The starting design is a 71-residue minibinder whose three helices lead into a C-terminal strand, and that strand lies along a strand of its target, a cystatin domain-containing protein from Dreissena polymorpha. Nothing here has been assayed: the structures and all effects on binding are a model's predictions.

Target sequence: MASPQSIPGGWTKRDPNDKTIVELAKKAAQQMWPDRVFERVVDAYSQVVDGTNYRIDILLSKTKNDRVHVKYEVHILEPLPAQ

Starting design: MSEEEKLAVKIFEEMKEKLKSMKDSGISPSEAYEAFVRAERILRRELKKNPALREILKGFILVFAKKKEED

Here is the predicted structure of the unmutated complex.
């Protein structure tokens, strides 16, 4: 439950269906688990700090027919802001 | 790119691969997170030292992941 952020107001809740969030989560999942199926984003937060930090909860499965989904908390550092 | 910039990019790519490999290495999520935090500090320090790296690293990400407990 530890957070590196001492002030909660520095993190912004993001829409789990936001196209930018989904694409970033897919990129991170492909990097970490290239053999898994990306199912969806469950929750997402971002923090702009000379670049952007993200905390994104995702669901993955081993195969498309797999009813068992595993939730991962993914932390992403993107060093250059998008704009 | 200068030779210094090429070396920095190589180091960042190695950090990315190391963080990826740690999920299979048997170390705890806490240890992996500490490695991610150290990698973040190194990256931010190098970007401050050489701002040109920001454009070179556009699209680059560092990732830490942990399995999340479900009820």

Binder L62, F64, K66 and K68 pair backbone to backbone with target L77, H75, E73 and K71. Just before the strand, binder I61 nestles against target K27, A28, I76 and E78. Helix 1 lays lysines across target Q31, M32 and W33, helix 2 covers target H75, L77 and P79, and binder R44 and R54 reach the loop around target D50.

Each variant is made from, and compared with, the best design so far, called the reference. Residues belong to the binder unless marked as the target's.

## Variant 1: K23I+K66N

K23I+K66N is predicted to weaken binding. In helix 1, I23 still touches target M32, but gives up the hydrogen bond to its backbone and the contact with target W33. On the strand, N66 stays paired with target E73 but no longer packs against it, and the complementary positive charge is gone. Either loss could be responsible.

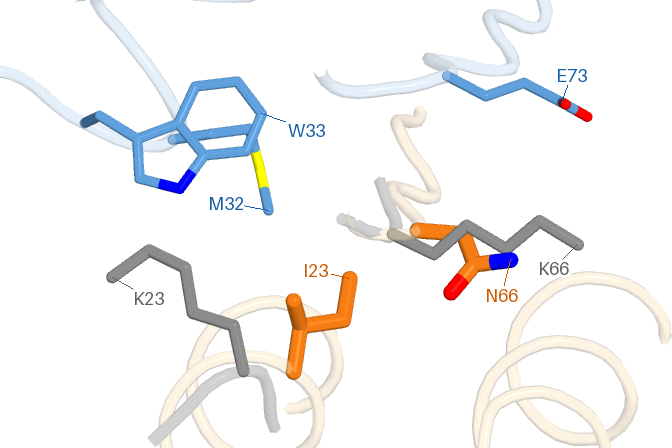
K23I and K66N with target M32, W33 and E73, showing old side chains in gray, new ones in orange and target residues in blue. These views use one predicted model apiece and draw its polar contacts as dashes; the discussion ignores those that don't recur across predictions.

## Variant 2: L19F+F60L

With L19F+F60L, predicted binding is essentially unchanged, so the reference stays. L19 in helix 1 only grazes target M32, and F19 finds no lasting contact. In the loop before the strand, L60 settles on target P79, which F60 merely brushes. Both positions seem peripheral enough to accept these hydrophobic exchanges.

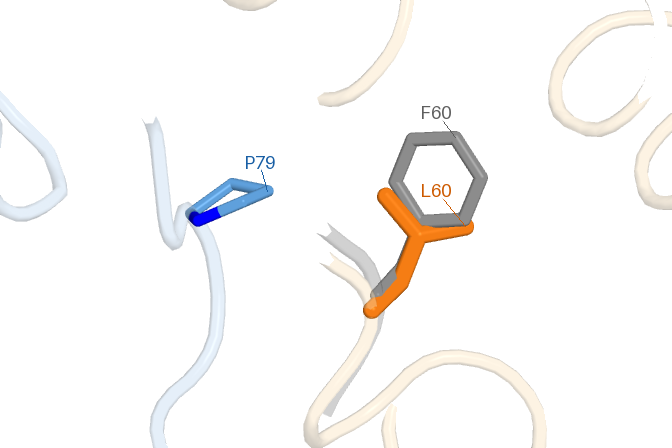
F60L beside target P79.

## Variant 3: F36M+E55K

Predicted affinity is much lower for F36M+E55K. In helix 2, F36 rests on target H75, while M36 also reaches target I76 and L77. E55K reverses a charge in helix 3 and loses a faint contact with target L80. The contacts do not readily explain so large a drop, though a flexible methionine may be a poor substitute for a flat ring.

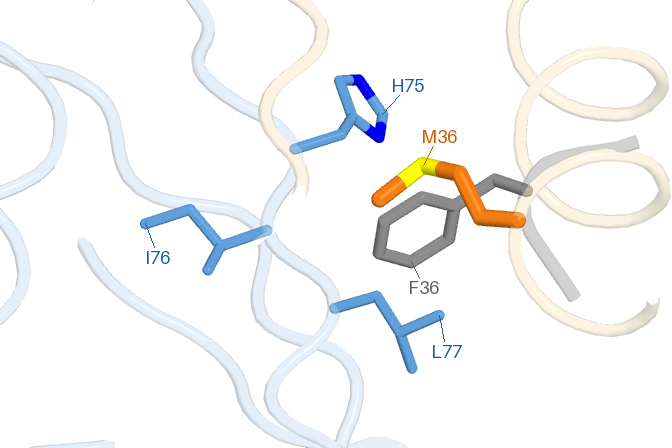
F36M with target H75, I76 and L77, with the old binder laid onto the new pose.

## Variant 4: F64K+E70N

F64K+E70N is far inferior by the score. The binder can no longer be placed reliably, so there are no new contacts to read. In the reference, F64 lies against target H75 in the paired strand, whereas E70 only skims target K71. A charge in place of that ring is a plausible cause, although the substitutions are not separated here.

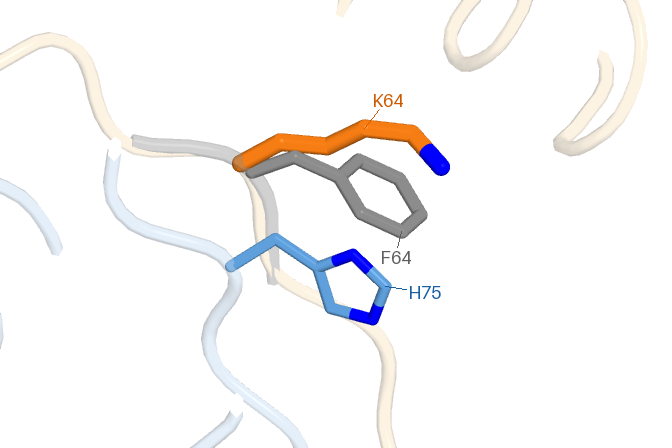
F64K near target H75.

## Variant 5: K23V+Y33A

K23V+Y33A leaves predicted affinity about where it is, and neither substitution is kept. Like I23, V23 touches target M32 without the hydrogen bond or the contact with target W33, though here K20 picks up a bond to the target M32 backbone. A33 in helix 2 drops a marginal contact with target H75. This tolerance at position 23 shifts suspicion in variant 1 toward K66N.

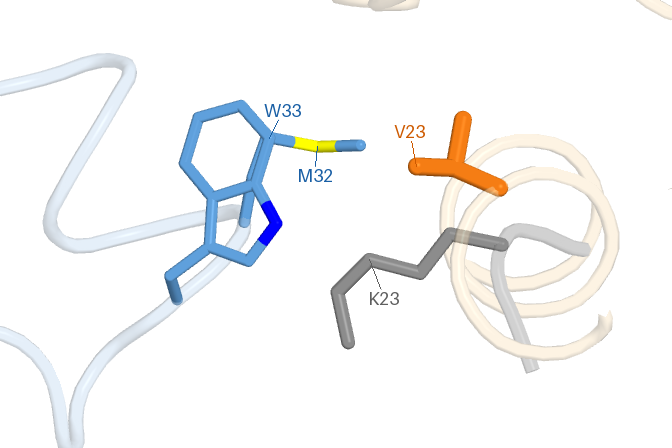
K23V with target M32 and W33.

## Variant 6: F36Y+L62R

F36Y+L62R is predicted to destabilize the complex severely, and no trustworthy arrangement emerges. In the reference, F36 contacts target H75, and L62 both pairs with and leans on target L77. Arginine brings a charge to that hydrophobic contact, while tyrosine adds a hydroxyl that needs room and a partner. Either might upset the fit.

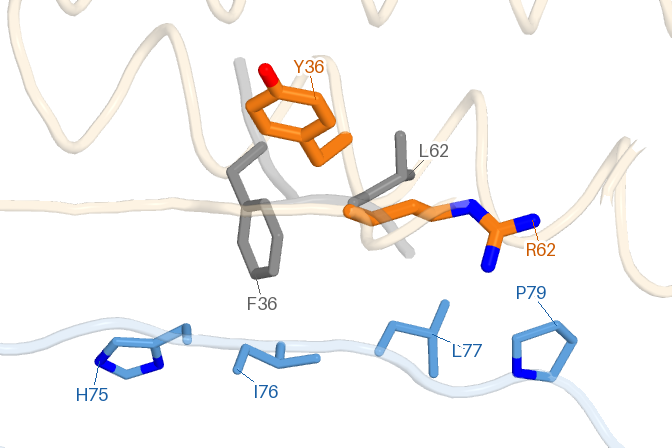
F36Y and L62R with target H75, I76, L77 and P79.

## Variant 7: Y33F+K66Q

Predicted binding is reduced by Y33F+K66Q. F33 grazes target H75 just as tyrosine does. Q66 behaves like N66, keeping the backbone bond to target E73 but losing the packing. Since even alanine appears tolerable at position 33, the likelier explanation is that a neutral amide cannot replace lysine opposite this glutamate.

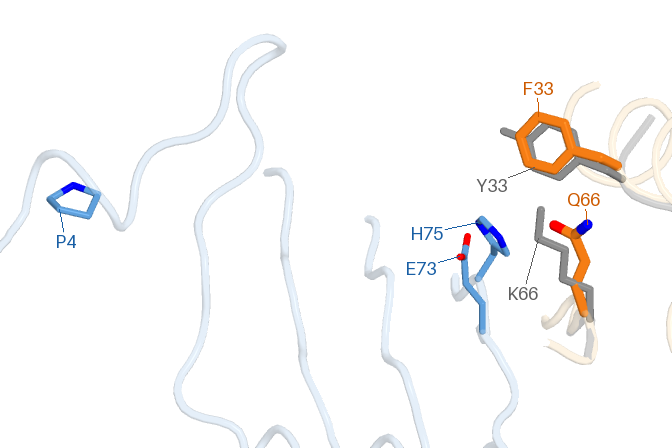
Y33F and K66Q with target P4, E73 and H75.

## Variant 8: L47I

L47I is predicted to strengthen binding and becomes the reference. This helix 2 position sits on target P79 before and after. The gains are in the binder's loop, where K58 reaches target A82 and G59 forms a backbone hydrogen bond with target L80. Isoleucine branches closer to the backbone than leucine, and that shape may let the target's C-terminal tail settle closer.

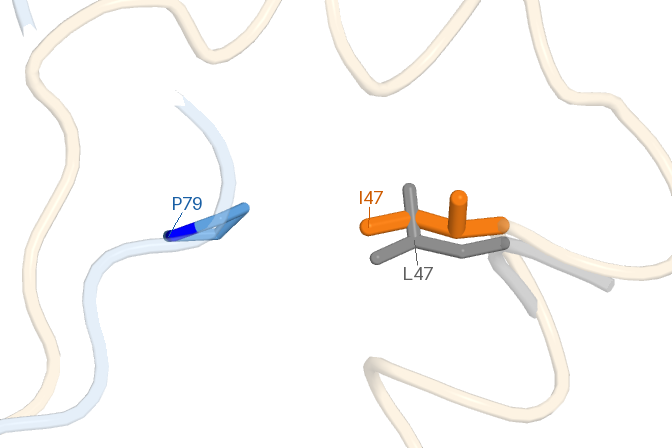
L47I beside target P79.

## Variant 9: K16W+K66N

Against the L47I reference, K16W+K66N has much lower predicted affinity. In helix 1, W16 contacts target M32 where K16 lies on target Q31, and K23 loses its hold on target M32's backbone and on target W33. N66 again stops packing against target E73. The bulky indole may disturb helix 1, adding to a cost on the strand.

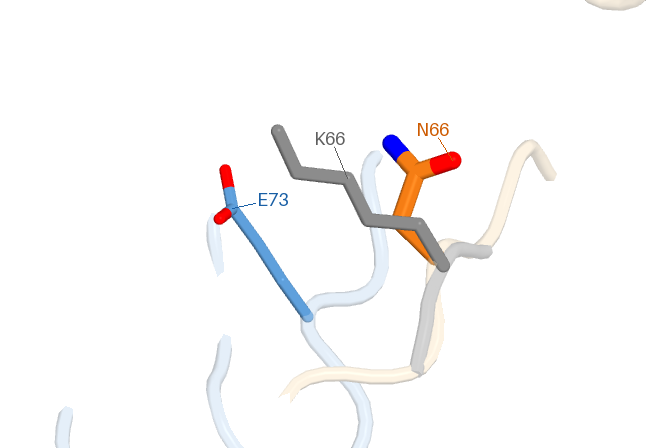
K66N opposite target E73.

## Variant 10: K16Q

K16Q alone is inferior by the score. Q16 still rests on target Q31. Elsewhere, I61 gains a hydrogen bond to target Q31 and A65 meets target V74, while R54 leaves target L80. These shifts offer no clear explanation, but lysine's charge or length seems to matter here.

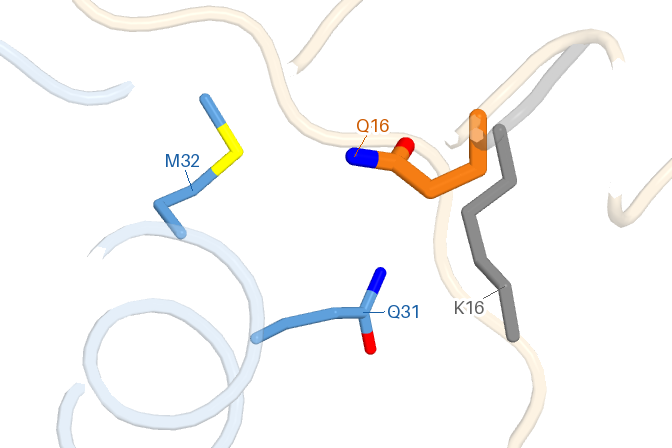
K16Q with target Q31 and M32.

## Variant 11: F36M+E55M

F36M+E55M is predicted to weaken binding sharply. M36 adds target L77 to the contacts F36 now makes with target H75 and I76. M55 loses the packing of E55 against target L80, and K16 and K23 lose contacts with target Q31 and M32. Both variants containing F36M fare badly, but both also replace E55, so the cause remains open.

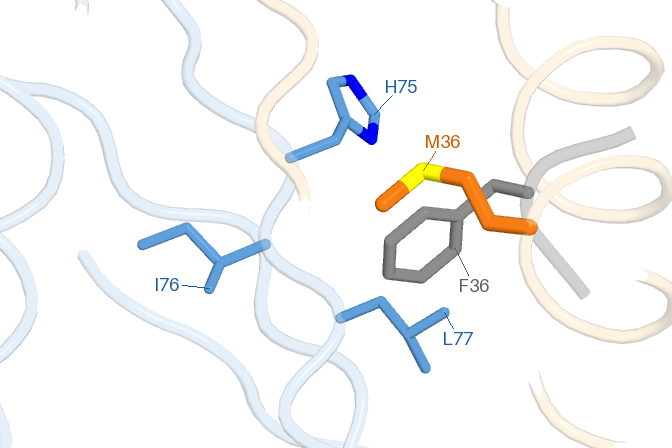
F36M with target H75, I76 and L77, with the old binder superimposed on the new pose.

## Variant 12: K66I

Predicted affinity is lower with K66I. Isoleucine generally suits strands, and the backbone bond to target E73 survives, but the packing against that residue disappears, as it does with asparagine and glutamine. This variant isolates position 66 and suggests that a long, positive side chain is what suits the target's glutamate.

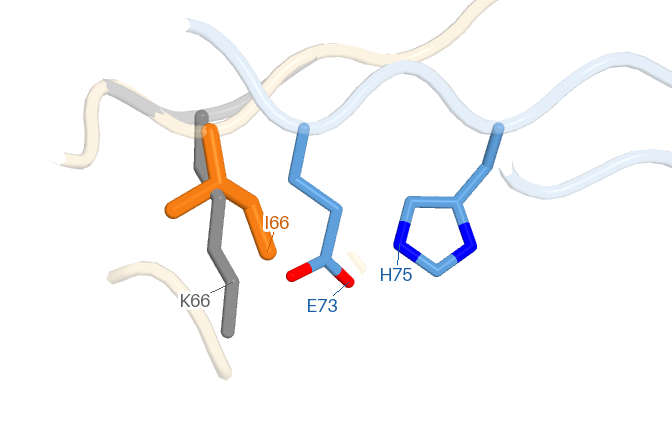
K66I with target E73 and H75.

## Variant 13: R44V+K58L

R44V+K58L greatly reduces predicted binding and leaves the binder's placement uncertain. In the reference, R44 in helix 2 hydrogen-bonds to target N53 and the backbone of target V49 and D50, while K58 lies along target L80 and A82. Valine's side chain cannot make such bonds, and leucine lacks lysine's reach and charge, so either substitution could remove an anchor.

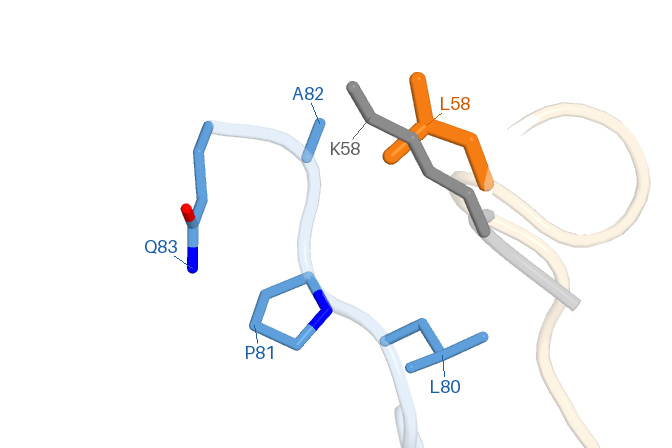
K58L with target L80, P81, A82 and Q83.

## Variant 14: K67I+E69Q

By the score, K67I+E69Q is far inferior. The local contacts do not show why: I67 keeps those of K67 with target V70 and Y72, and Q69 gains backbone pairing with target K71. Farther away, K23 and R44 lose hydrogen bonds to target M32 and V49, which may reflect a shift in how the binder sits.

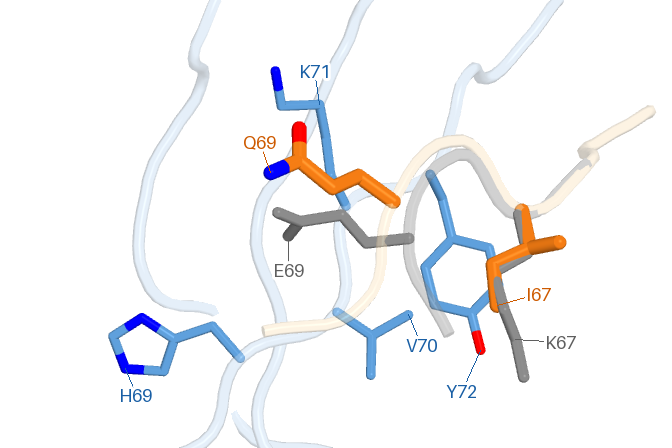
K67I and E69Q with target H69, V70, K71 and Y72.

## Variant 15: D71I

D71I makes no appreciable difference to predicted binding and is not carried forward. The terminal aspartate hardly meets target V70, whereas I71 pairs with the backbone of target H69. Losses elsewhere, including K23 against target W33 and L43 against target L77, may offset the longer pairing.

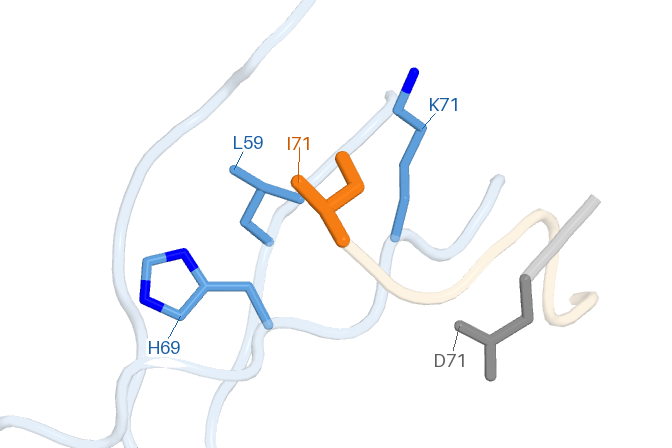
D71I with target L59, H69 and K71, with the old binder laid onto the new pose.

## Variant 16: K16H+Y33H

K16H+Y33H is predicted to destabilize the complex substantially. H33 gains a hydrogen bond and packing with target H75, but H16 only brushes target Q31 and M32, and K23 loses its bond to target M32. A looser helix 1 is one possible cause, and the result agrees with the other replacements of K16, though Y33H may contribute.

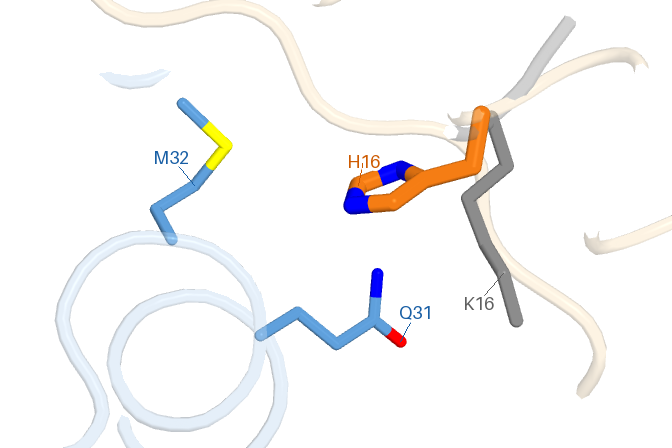
K16H with target Q31 and M32.

## Variant 17: I61L+D71N

Predicted affinity is higher for I61L+D71N, and both substitutions join L47I in the reference. L61 retains contact with target K27, A28, I76 and E78, newly reaches target L24, and trades packing against target Q31 for a backbone hydrogen bond. N71 pairs with target H69. Because I71 makes that same bond without a net gain, a better fit of leucine between the target's helix and strand is a reasonable guess, but neither substitution is tested alone.

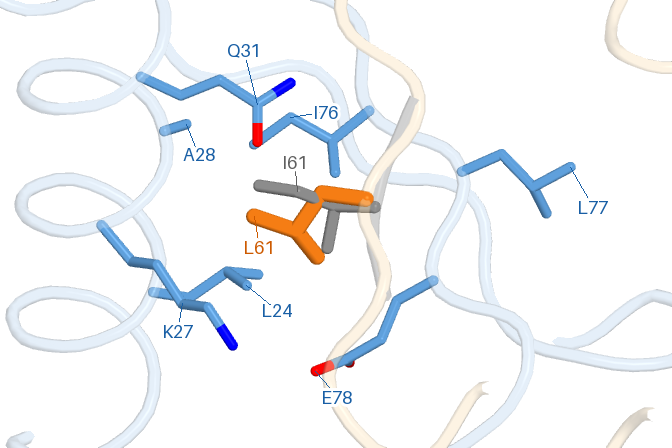
I61L among target L24, K27, A28, Q31, I76, L77 and E78.

## Variant 18: F64L

F64L is predicted to weaken binding greatly. L64 preserves the backbone bond to target H75 but no longer packs against it, and helix 1 loses contacts with target Q31, M32 and W33. Taken with the variant containing F64K, this suggests that hydrophobicity is not enough and that the histidine is best met by an aromatic ring.

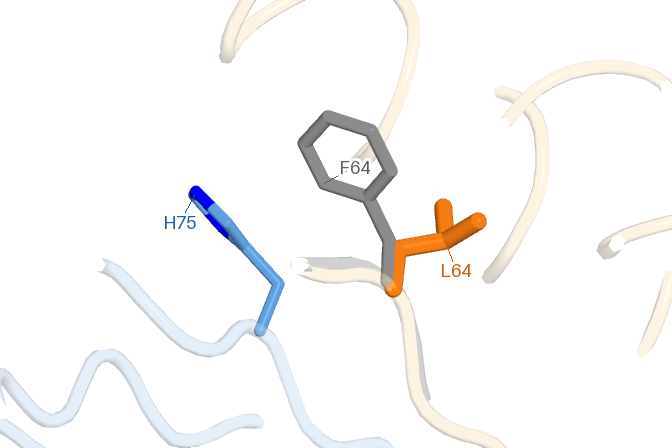
F64L opposite target H75.

## Variant 19: Y33S+K58W

Y33S+K58W is far inferior by the score, with no dependable model of the complex. In the reference, Y33 now rests on target H75 and K58 on target L80 and A82. Serine removes a ring, while tryptophan may crowd the target's tail. Both variants that replace K58 lose a reliable placement, but each carries another substitution.

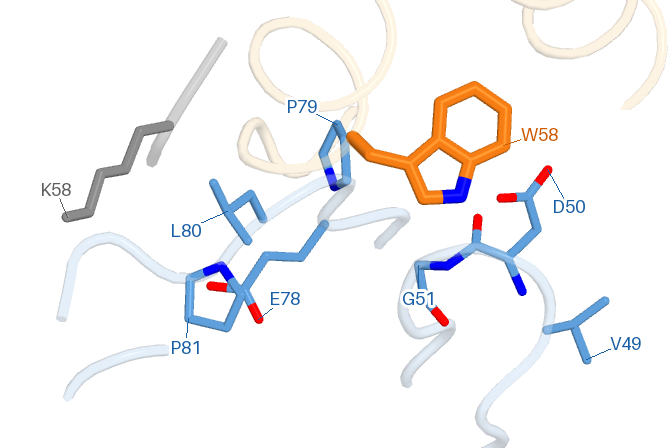
K58W with target V49, D50, G51 and E78 through P81, with the variant laid onto the earlier design's pose.

## The resulting design

The best design is variant 17, which carries L47I+I61L+D71N. It is superior to the start by the score, and its interface is predicted with confidence.

Final sequence: MSEEEKLAVKIFEEMKEKLKSMKDSGISPSEAYEAFVRAERILRREIKKNPALREILKGFLLVFAKKKEEN

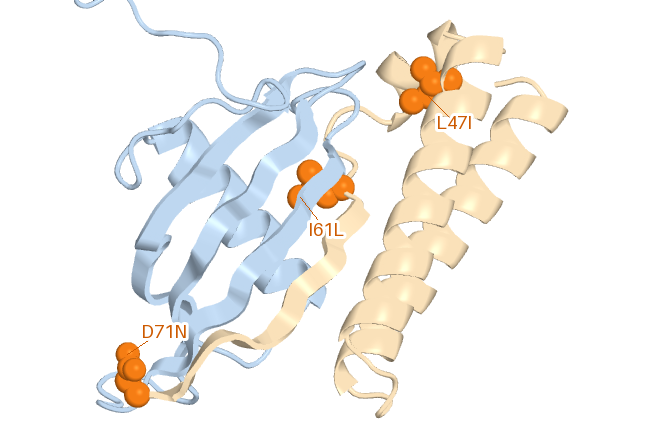
The whole final complex, with the target in pale blue, the binder in pale orange and the side chains of L47I, I61L and D71N as orange spheres.

## What this target wants

The predictions favor a binder strand paired along target H69 to L77, with side chains matched to their neighbors: phenylalanine at 64 against target H75, and lysine at 66 beside target E73. Backbone pairing alone does not make up for losing either. They also favor lysine at 16 near target Q31, and isoleucine over leucine at 47 against target P79. Leucine at 61, between the target's helix and strand, is favored together with asparagine at 71.

The evidence for keeping F36, R44, E55, K58, L62, K67 and E69 comes only from paired substitutions. It argues for caution about putting charge against target L77, removing the hydrogen-bond donor at target V49, D50 and N53, or disturbing the residues along target L80. Positions 19, 23, 33, 60 and 71 each accept at least one replacement with little predicted change. Above all, avoid judging a substitution by the contacts it adds, since several variants gain contacts while their predicted binding falls.